Scientist: The target is a STAS/SEC14 domain-containing protein from Bacillales, possibly just one domain of it, and the binder is a nanobody.

Target sequence: MTLPISEVQLADMSGIEVKYYIGAAANRTYDKILLIAYAGQYGFGSSGNSDARFMSAMGVAAMEAWDPSGVILDWSELHYEWGDMLDIVLDIGSAKDVEEPFPLAVIVGPHCEEAVRTLLLGIHSTESLDKFDWVHRDRESAWRYIEAQLAAYA

Starting nanobody: QVQLVESGGGLVQAGGSLRLSCAASERTSGIAEMGWFRQAPGKEREFVAAILLRFNSTDYADSVKGRFTISRDNNKNTISLQMNSLKPEDTAVYYCAASYRLRSIRNAEGYAHWGQGTQVTVSS

Predicted starting complex, target first:
């Protein structure tokens, strides 16, 4: 009997590029912060569901591989207009929630900010993402936020 | 599927305080958002407060900001709404809500699971 299997690759799920960066928090050399940079086109509506699953899978794998103390999801180069599955990427640290939520921050860019805002707050909301202290627009502010979270949890 | 049960409602004089509780049938592991909504007679259900469990972030309707506090209890399967400086216009049925997905946190359609509601009446 020949098994009905075909070779697959995770990269076939999405055209989104993923890059990983890691460094130590200031004055806390055992506390590593992982930055995951996502770039490219997130599919419109349900056609983006494989992009969300890919982004989540790549995040979870990196969390396992590098075991960081905090994570930054850098969406500054993400093109995301509409779709309701992107929120699953926010859960990549959930297995590490012990007494406190695992430190996680998001960086939004000009091509995803409005869609992220309406995903989280609803399409009729006029509220800004500025109300969320875990949402940032540059790497430096996100990094300082994660450092503050790590210091508070110590 | 999580089931939600509210408690703590009642009658209170204006200026008084109440603490509502919402118990989940299972640990809130995997739940992304929980919130409180309220509905007064003849009005639509309105957002009161939410807590984003992955971030311990909170959000409040402008009408209750500074007076109400949403929090997660130590046992991790209960959220509470501390309501201070109560006004007659706070009179409503208060509903606890939850979702396994983080979206539309200020709107009822963002929440898949609902309690039966608890009555809060604030007399003048």
């Amino acid at each position: 009997m020949t098994l009905p299997i075909s070779e697959v690759q995770l990269a076939d799920m999405s055209g989104i590029e993923v890059k990983y960066y890691i460094g130590a928090a200031a004055n806390r050399t055992y506390d590593k912060i992982l930055l995951i940079a996502y770039a490219g086109q997130y599919g419109f509506g349900s056609s983006g569901n494989s992009d969300a699953r890919f982004m989540s899978a790549m995040g979870v794998a990196a969390m396992e591989a590098w075991d960081p103390s905090g994570v930054i999801l850098d969406w500054s180069e993400l093109h995301y207009e509409w779709g309701d599955m992107l929120d699953i990427v926010l859960d990549i640290g959930s297995a590490k929630d012990v007494e406190e939520p695992f430190p996680l921050a998001v960086i939004v860019g000009p091509h995803c900010e409005e869609a992220v805002r309406t995903l989280l707050l609803g399409i009729h909301s006029t509220e800004s993402l500025d109300k969320f202290d875990w949402v940032h627009r540059d790497r430096e502010s996100a990094w300082r936020y994660i450092e503050a979270q790590l210091a508070a949890y110590a | 599927q999580v089931q939600l049960v509210e408690s703590g409602g009642g009658l209170v004089q204006a200026g008084g305080s109440l603490r509502l509780s919402c118990a989940a049938s299972e640990r809130t592991s995997g739940i992304a958002e929980m919130g409180w909504f309220r509905q007064a007679p003849g009005k639509e259900r309105e957002f009161v407060a939410a807590i984003l469990l992955r971030f311990n972030s909170t959000d409040y309707a402008d009408s209750v900001k500074g007076r109400f506090t949403i929090s997660r209890d130590n046992n991790k399967n209960t959220i509470s709404l501390q309501m201070n400086s109560l006004k007659p216009e706070d009179t409503a049925v208060y509903y606890c809500a939850a979702s396994y997905r983080l979206r539309s946190i200020r709107n009822a359609e963002g929440y898949a699971h609902w309690g039966q509601g608890t009555q809060v009446t604030v007399s003048s």

Where does it sit?

Colleague: Numbering each chain sequentially, its CDR2 and CDR3 loops cover a site where the target's Leu120, Phe132 and Trp134 lie near acidic residues such as Asp87 and Glu127. All structures and outcomes here are model predictions, not experimental results.

Scientist: Take arginine in place of the binder's Ser57, lysine in place of Arg101 and asparagine in place of Ser104. Ser57 hydrogen-bonds to target Trp134, Arg101 to the Asp84 backbone while pairing with Asp87, and Ser104's backbone to Leu119 and Leu120. Is this mutant neutral for binding?

Colleague: No, it's predicted to be very detrimental. No reliable pose emerges, and with several polar contacts at stake, no single change can be blamed.

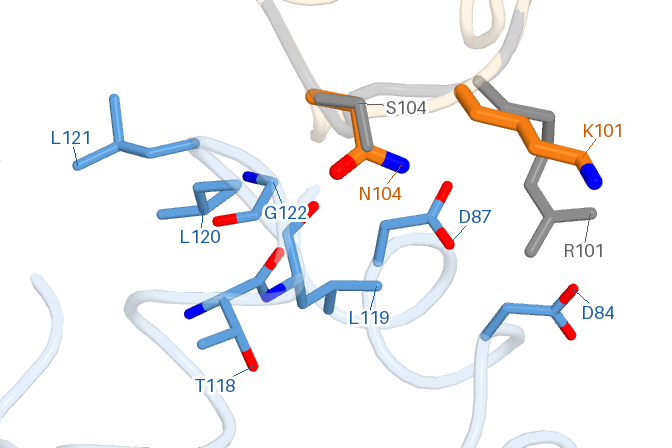
Lysine 101 and asparagine 104, overlaid on the parent's pose near Asp84, Asp87, Leu119 and Leu120, with old side chains gray, new ones orange and target residues blue. The close-ups each come from a single predicted structure, whose polar contacts are dashed; the text counts only contacts that most of the models share.

Scientist: Would I regret ordering glycine in place of Arg106 with valine in place of Asn107? Arg106 salt-bridges target Glu127, though close to the positive Lys131, and Asn107 grazes Leu121 and Gly122.

Colleague: Probably; predicted binding gets much worse, with no dependable placement. Losing the salt bridge may contribute, but valine could too.

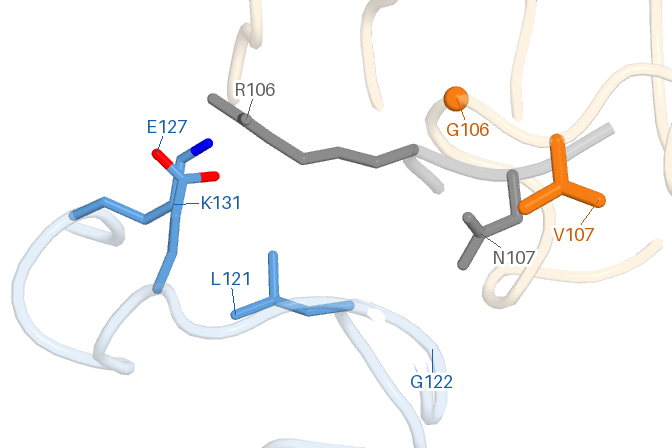
Glycine 106 and valine 107 with target Leu121, Gly122, Glu127 and Lys131.

Scientist: Consider isoleucine in place of Leu53, aspartate in place of Arg101 and serine in place of Arg103. Leu53 brushes target Pro101, both arginines bond to the Asp84 backbone, and Arg103 rests on Leu119. Would you expect a looser hold?

Colleague: Yes, far looser, and the pose becomes uncertain. Aspartate puts a negative charge where arginine pairs with target Asp87, a plausible cause that isn't isolated here.

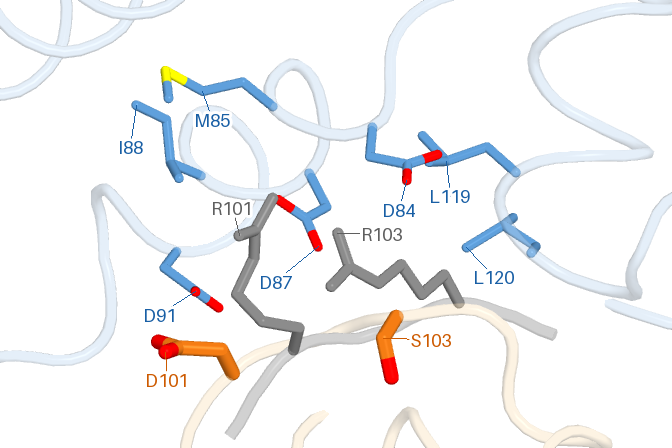
Aspartate 101 and serine 103 with target Asp84, Asp87 and Leu119.

Scientist: What's the verdict on serine in place of Arg54, leucine in place of Phe55 and isoleucine in place of Arg103? Arg54 pairs with target Asp97, Phe55 lies against target Leu104 and Trp134, and Arg103 meets Asp84 and Leu119.

Colleague: Unfavorable: much weaker predicted binding, without a trustworthy pose. Removing a salt bridge and an aromatic ring together may cost too much. The starting design remains the parent.

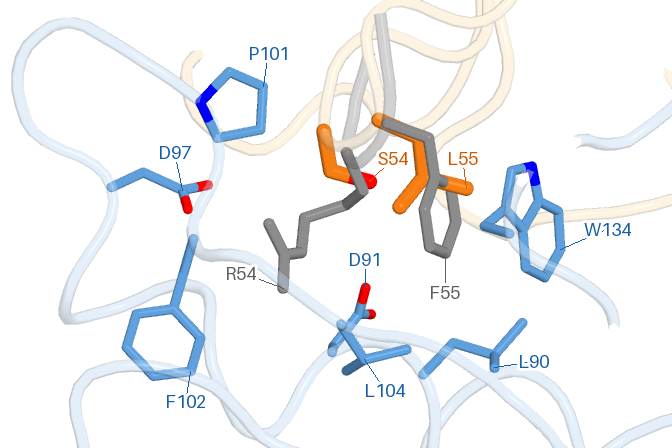
Serine 54 and leucine 55, overlaid on the parent's pose near target Asp97, Leu104 and Trp134.

Scientist: Now glycine in place of Ser104, whose backbone bonds to target Leu119 and Leu120, and glutamate in place of Asn107, which skims Leu121 and Gly122. Stronger or weaker than the parent?

Colleague: Stronger, as modelled, so this becomes the parent. Glycine keeps the Leu119 bond but not the Leu120 one. Glutamate lies against target Gly122 and His124 and hydrogen-bonds to the backbone of Ile123, His124 and Ser125. A carboxylate suits a loop's exposed amides, though either change may contribute.

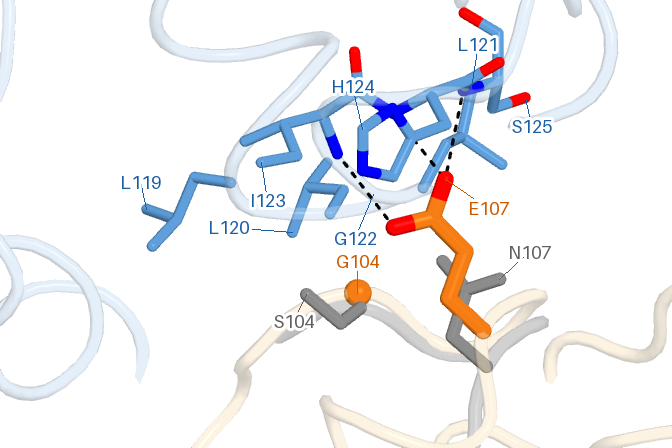
Glycine 104 and glutamate 107 with the target stretch from Leu119 to Ser125.

Scientist: Predict the consequence of leucine in place of Ser29, serine in place of Gly30 and isoleucine in place of Arg103. The first two make no lasting contact; Arg103 now engages target Asp84 and salt-bridges Asp87.

Colleague: Probably stronger engagement, and all three carry forward. Positions 29 and 30 stay off the target, isoleucine nestles against its Asp84, Asp87 and Leu119, and the binder's Gly104 regains the Leu120 bond. Packing may serve 103 as well as charge does. That also shifts suspicion for the earlier isoleucine mutant toward positions 54 and 55.

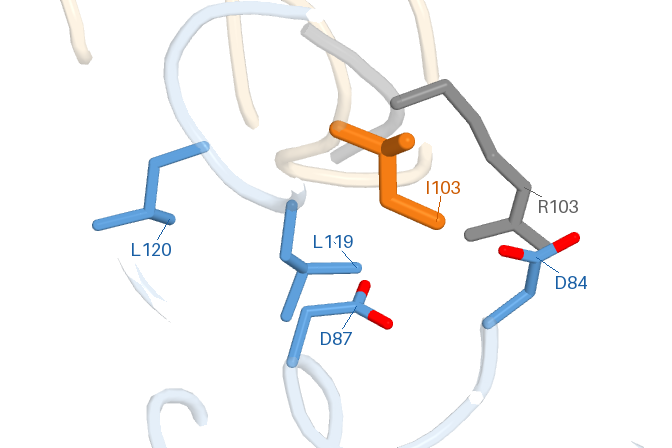
Isoleucine 103 with target Asp84, Asp87, Leu119 and Leu120.

Scientist: Are phenylalanine in place of Leu52, histidine in place of Asn56 and phenylalanine in place of Leu102 neutral together? Leu52 touches target Phe132 and Trp134, Asn56 touches Pro101, and Leu102 sits on Leu120 with its backbone bonded to Asp87.

Colleague: No, they're predicted to be strongly detrimental. Position 52 loses Trp134, histidine only skims Glu100 and Pro101, and position 102 reaches Leu90 but loses the Asp87 bond. The binder's Ile105 also leaves Phe132. The larger rings may crowd a snug interface.

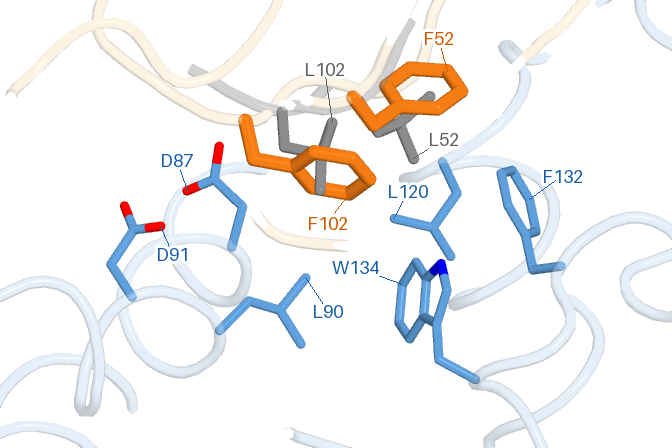
Phenylalanines 52 and 102 with target Leu90, Leu120, Phe132 and Trp134.

Scientist: Would I regret asparagine in place of Arg54 and glutamine in place of Arg106? Arg54 currently pairs with target Asp91 and Asp97, and Arg106 with Glu127.

Colleague: Probably; computed binding gets worse. Asparagine hydrogen-bonds to Asp91, and glutamine to Ser125 and Glu127, but the salt bridges go. Neutral amides seem poorer partners for these acids, at one position or both.

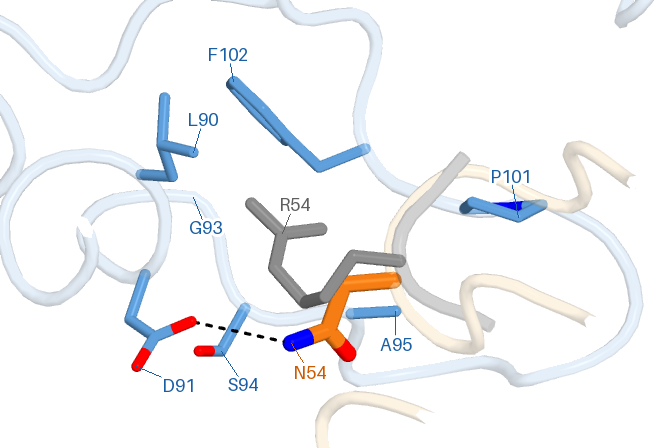
Asparagine 54 with target Leu90, Asp91 and Ser94.

Scientist: Would you expect proline in place of Ala108, which has no regular target contact, to loosen the hold?

Colleague: No, the predicted hold is about unchanged. Proline stays clear of the target too, and the loop apparently tolerates its rigidity. The parent keeps alanine.

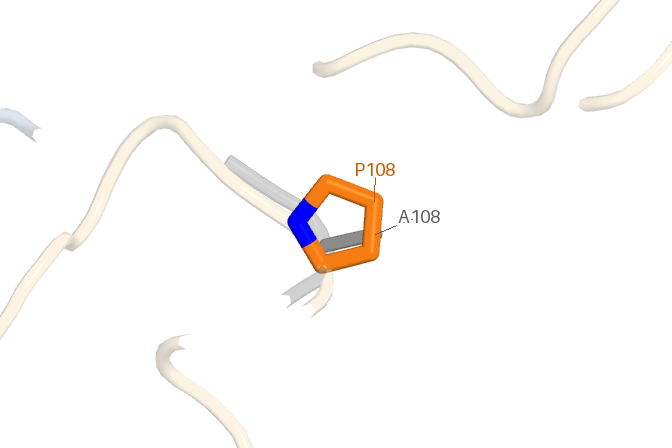
Proline 108, with no target residue close enough to draw.

Scientist: What's the verdict on glutamine in place of Arg101, the partner of target Asp87 and the Asp84 backbone?

Colleague: Unfavorable: weaker predicted binding. Glutamine hardly reaches either, and the binder's Arg54 loses Asp97. This lone change suggests that arginine's charge and reach matter. The lysine mutant keeps the charge, but its other changes obscure whether that suffices.

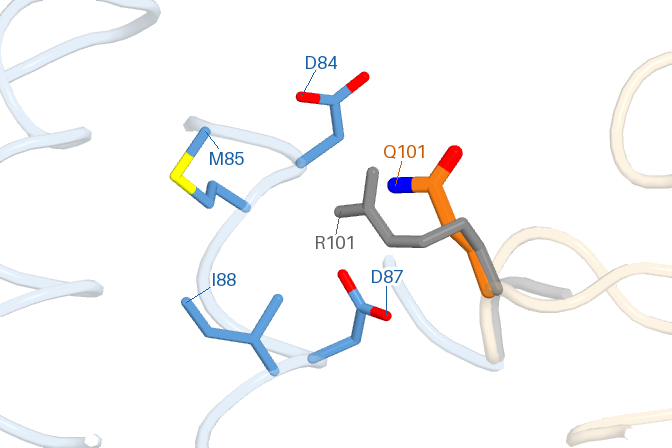
Glutamine 101 with target Asp84, Met85, Asp87 and Ile88.

Scientist: Is phenylalanine in place of Ile31, which sits off the interface, stronger or weaker than the parent?

Colleague: Neither; it's predicted to be about on par and isn't kept. The ring finds no steady partner. The binder's Leu29 gains target Glu100 while Arg54 loses Asp97, and such shifts may cancel.

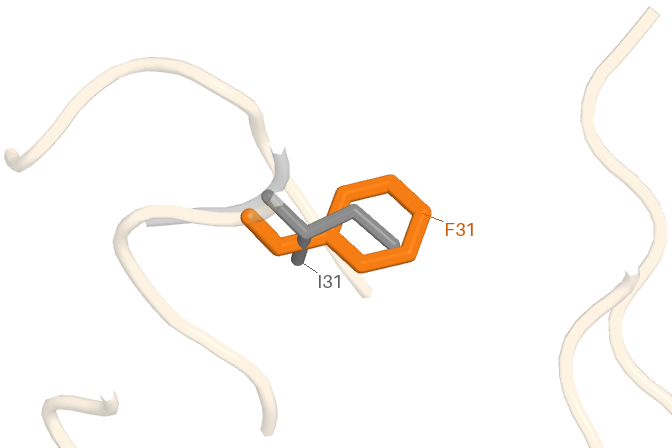
Phenylalanine 31, with no target residue near enough to show.

Scientist: Predict the consequence of valine in place of Glu33, another residue without stable target contact.

Colleague: Probably stronger engagement, making this the parent. Valine has no steady contact either, so contacts don't explain it. Shedding a negative charge might help against an acidic site, but that's conjecture.

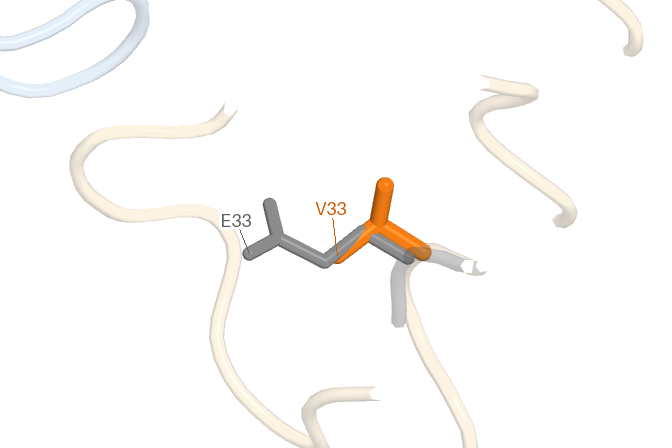
Valine 33, with no target residue within drawing range.

Scientist: Is isoleucine in place of Gly104, whose backbone bonds to target Leu119 and Leu120, a neutral change?

Colleague: No, it's predicted to be detrimental. Those bonds survive and isoleucine touches Gly122, but its neighbors suffer: Ile103 loses target Asp84, Arg106 its backbone bond to Leu121, and Glu107 its packing on Gly122. A bulky side chain probably displaces the loop.

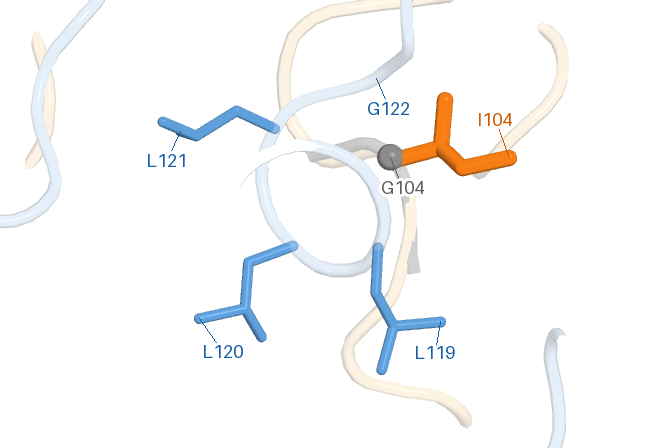
Isoleucine 104 with target Leu119, Leu120, Leu121 and Gly122.

Scientist: Would I regret leucine in place of Phe55 with glutamine in place of Glu107? Phe55 contacts target Leu104 and Trp134, and Glu107 bonds to the Ile123 and His124 backbone.

Colleague: Probably; predicted binding gets worse. Both keep the same partners, so contacts alone don't account for it. Leucine may fill the space less well, or a neutral amide may form weaker hydrogen bonds.

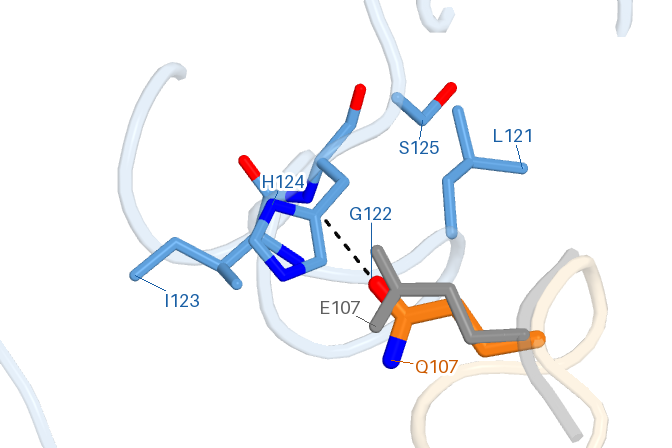
Glutamine 107 with the target stretch from Leu121 to Ser125.

Scientist: Would you expect aspartate in place of Asn56 and alanine in place of Glu107 to loosen the hold? Asn56 leans on target Pro101, and Glu107 grips the loop around His124.

Colleague: Yes, it loosens in the prediction. Aspartate keeps Pro101, while alanine lets go of the loop. That loss is the likelier cause, though added negative charge at 56 could also hurt.

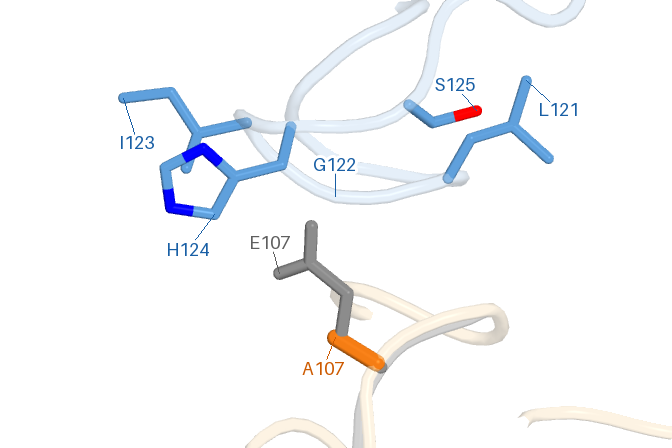
Alanine 107 with target Gly122, Ile123, His124 and Ser125.

Scientist: What's the verdict on alanine in place of Phe55, which rests against target Leu104 and Trp134?

Colleague: Unfavorable: far weaker predicted binding, and no credible pose. A methyl group presumably can't cover that hydrophobic patch. With both leucine mutants also falling short, the ring looks like an anchor.

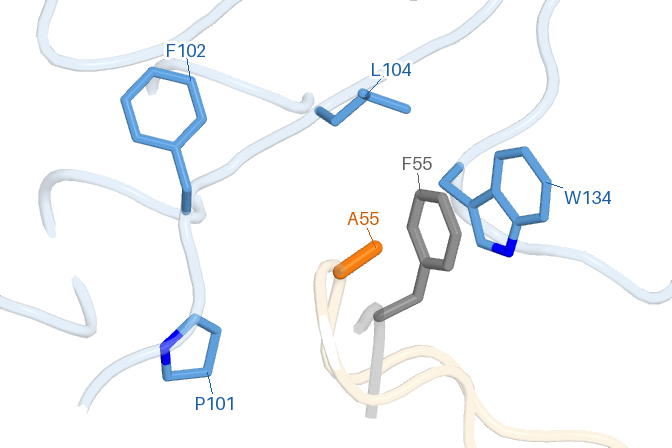
Alanine 55 with target Pro101, Phe102, Leu104 and Trp134.

Scientist: Which design comes out best overall?

Colleague: The valine 33 mutant, which also carries Leu29, Ser30, Ile103, Gly104 and Glu107. It's predicted to bind far better than the start, with a confidently modelled interface.

Final nanobody: QVQLVESGGGLVQAGGSLRLSCAASERTLSIAVMGWFRQAPGKEREFVAAILLRFNSTDYADSVKGRFTISRDNNKNTISLQMNSLKPEDTAVYYCAASYRLIGIREAEGYAHWGQGTQVTVSS

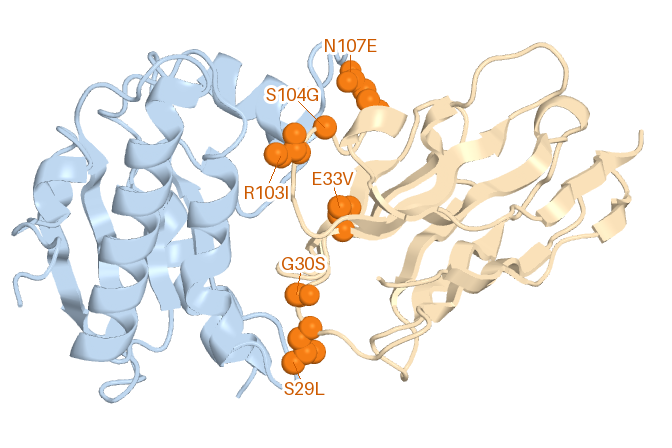
The final complex, with the target pale blue, the binder pale orange and side chains differing from the start as orange spheres.

Scientist: So what does this target want?

Colleague: The predictions favor a hydrophobic center: the binder's Phe55 on target Leu104 and Trp134, with aliphatic residues at 52, 102, 103 and 105. Around it, they favor arginine at 101 for target Asp87 and, less certainly, at 54 for Asp91 and 106 for Glu127. Glycine at 104 suits the backbone pairing with target Leu119 and Leu120, glutamate at 107 suits the loop at His124, and valine is preferred over glutamate at 33. They argue against shrinking Phe55, neutralizing those arginines, adding bulk at 104, or introducing rings at 52, 56 and 102 together.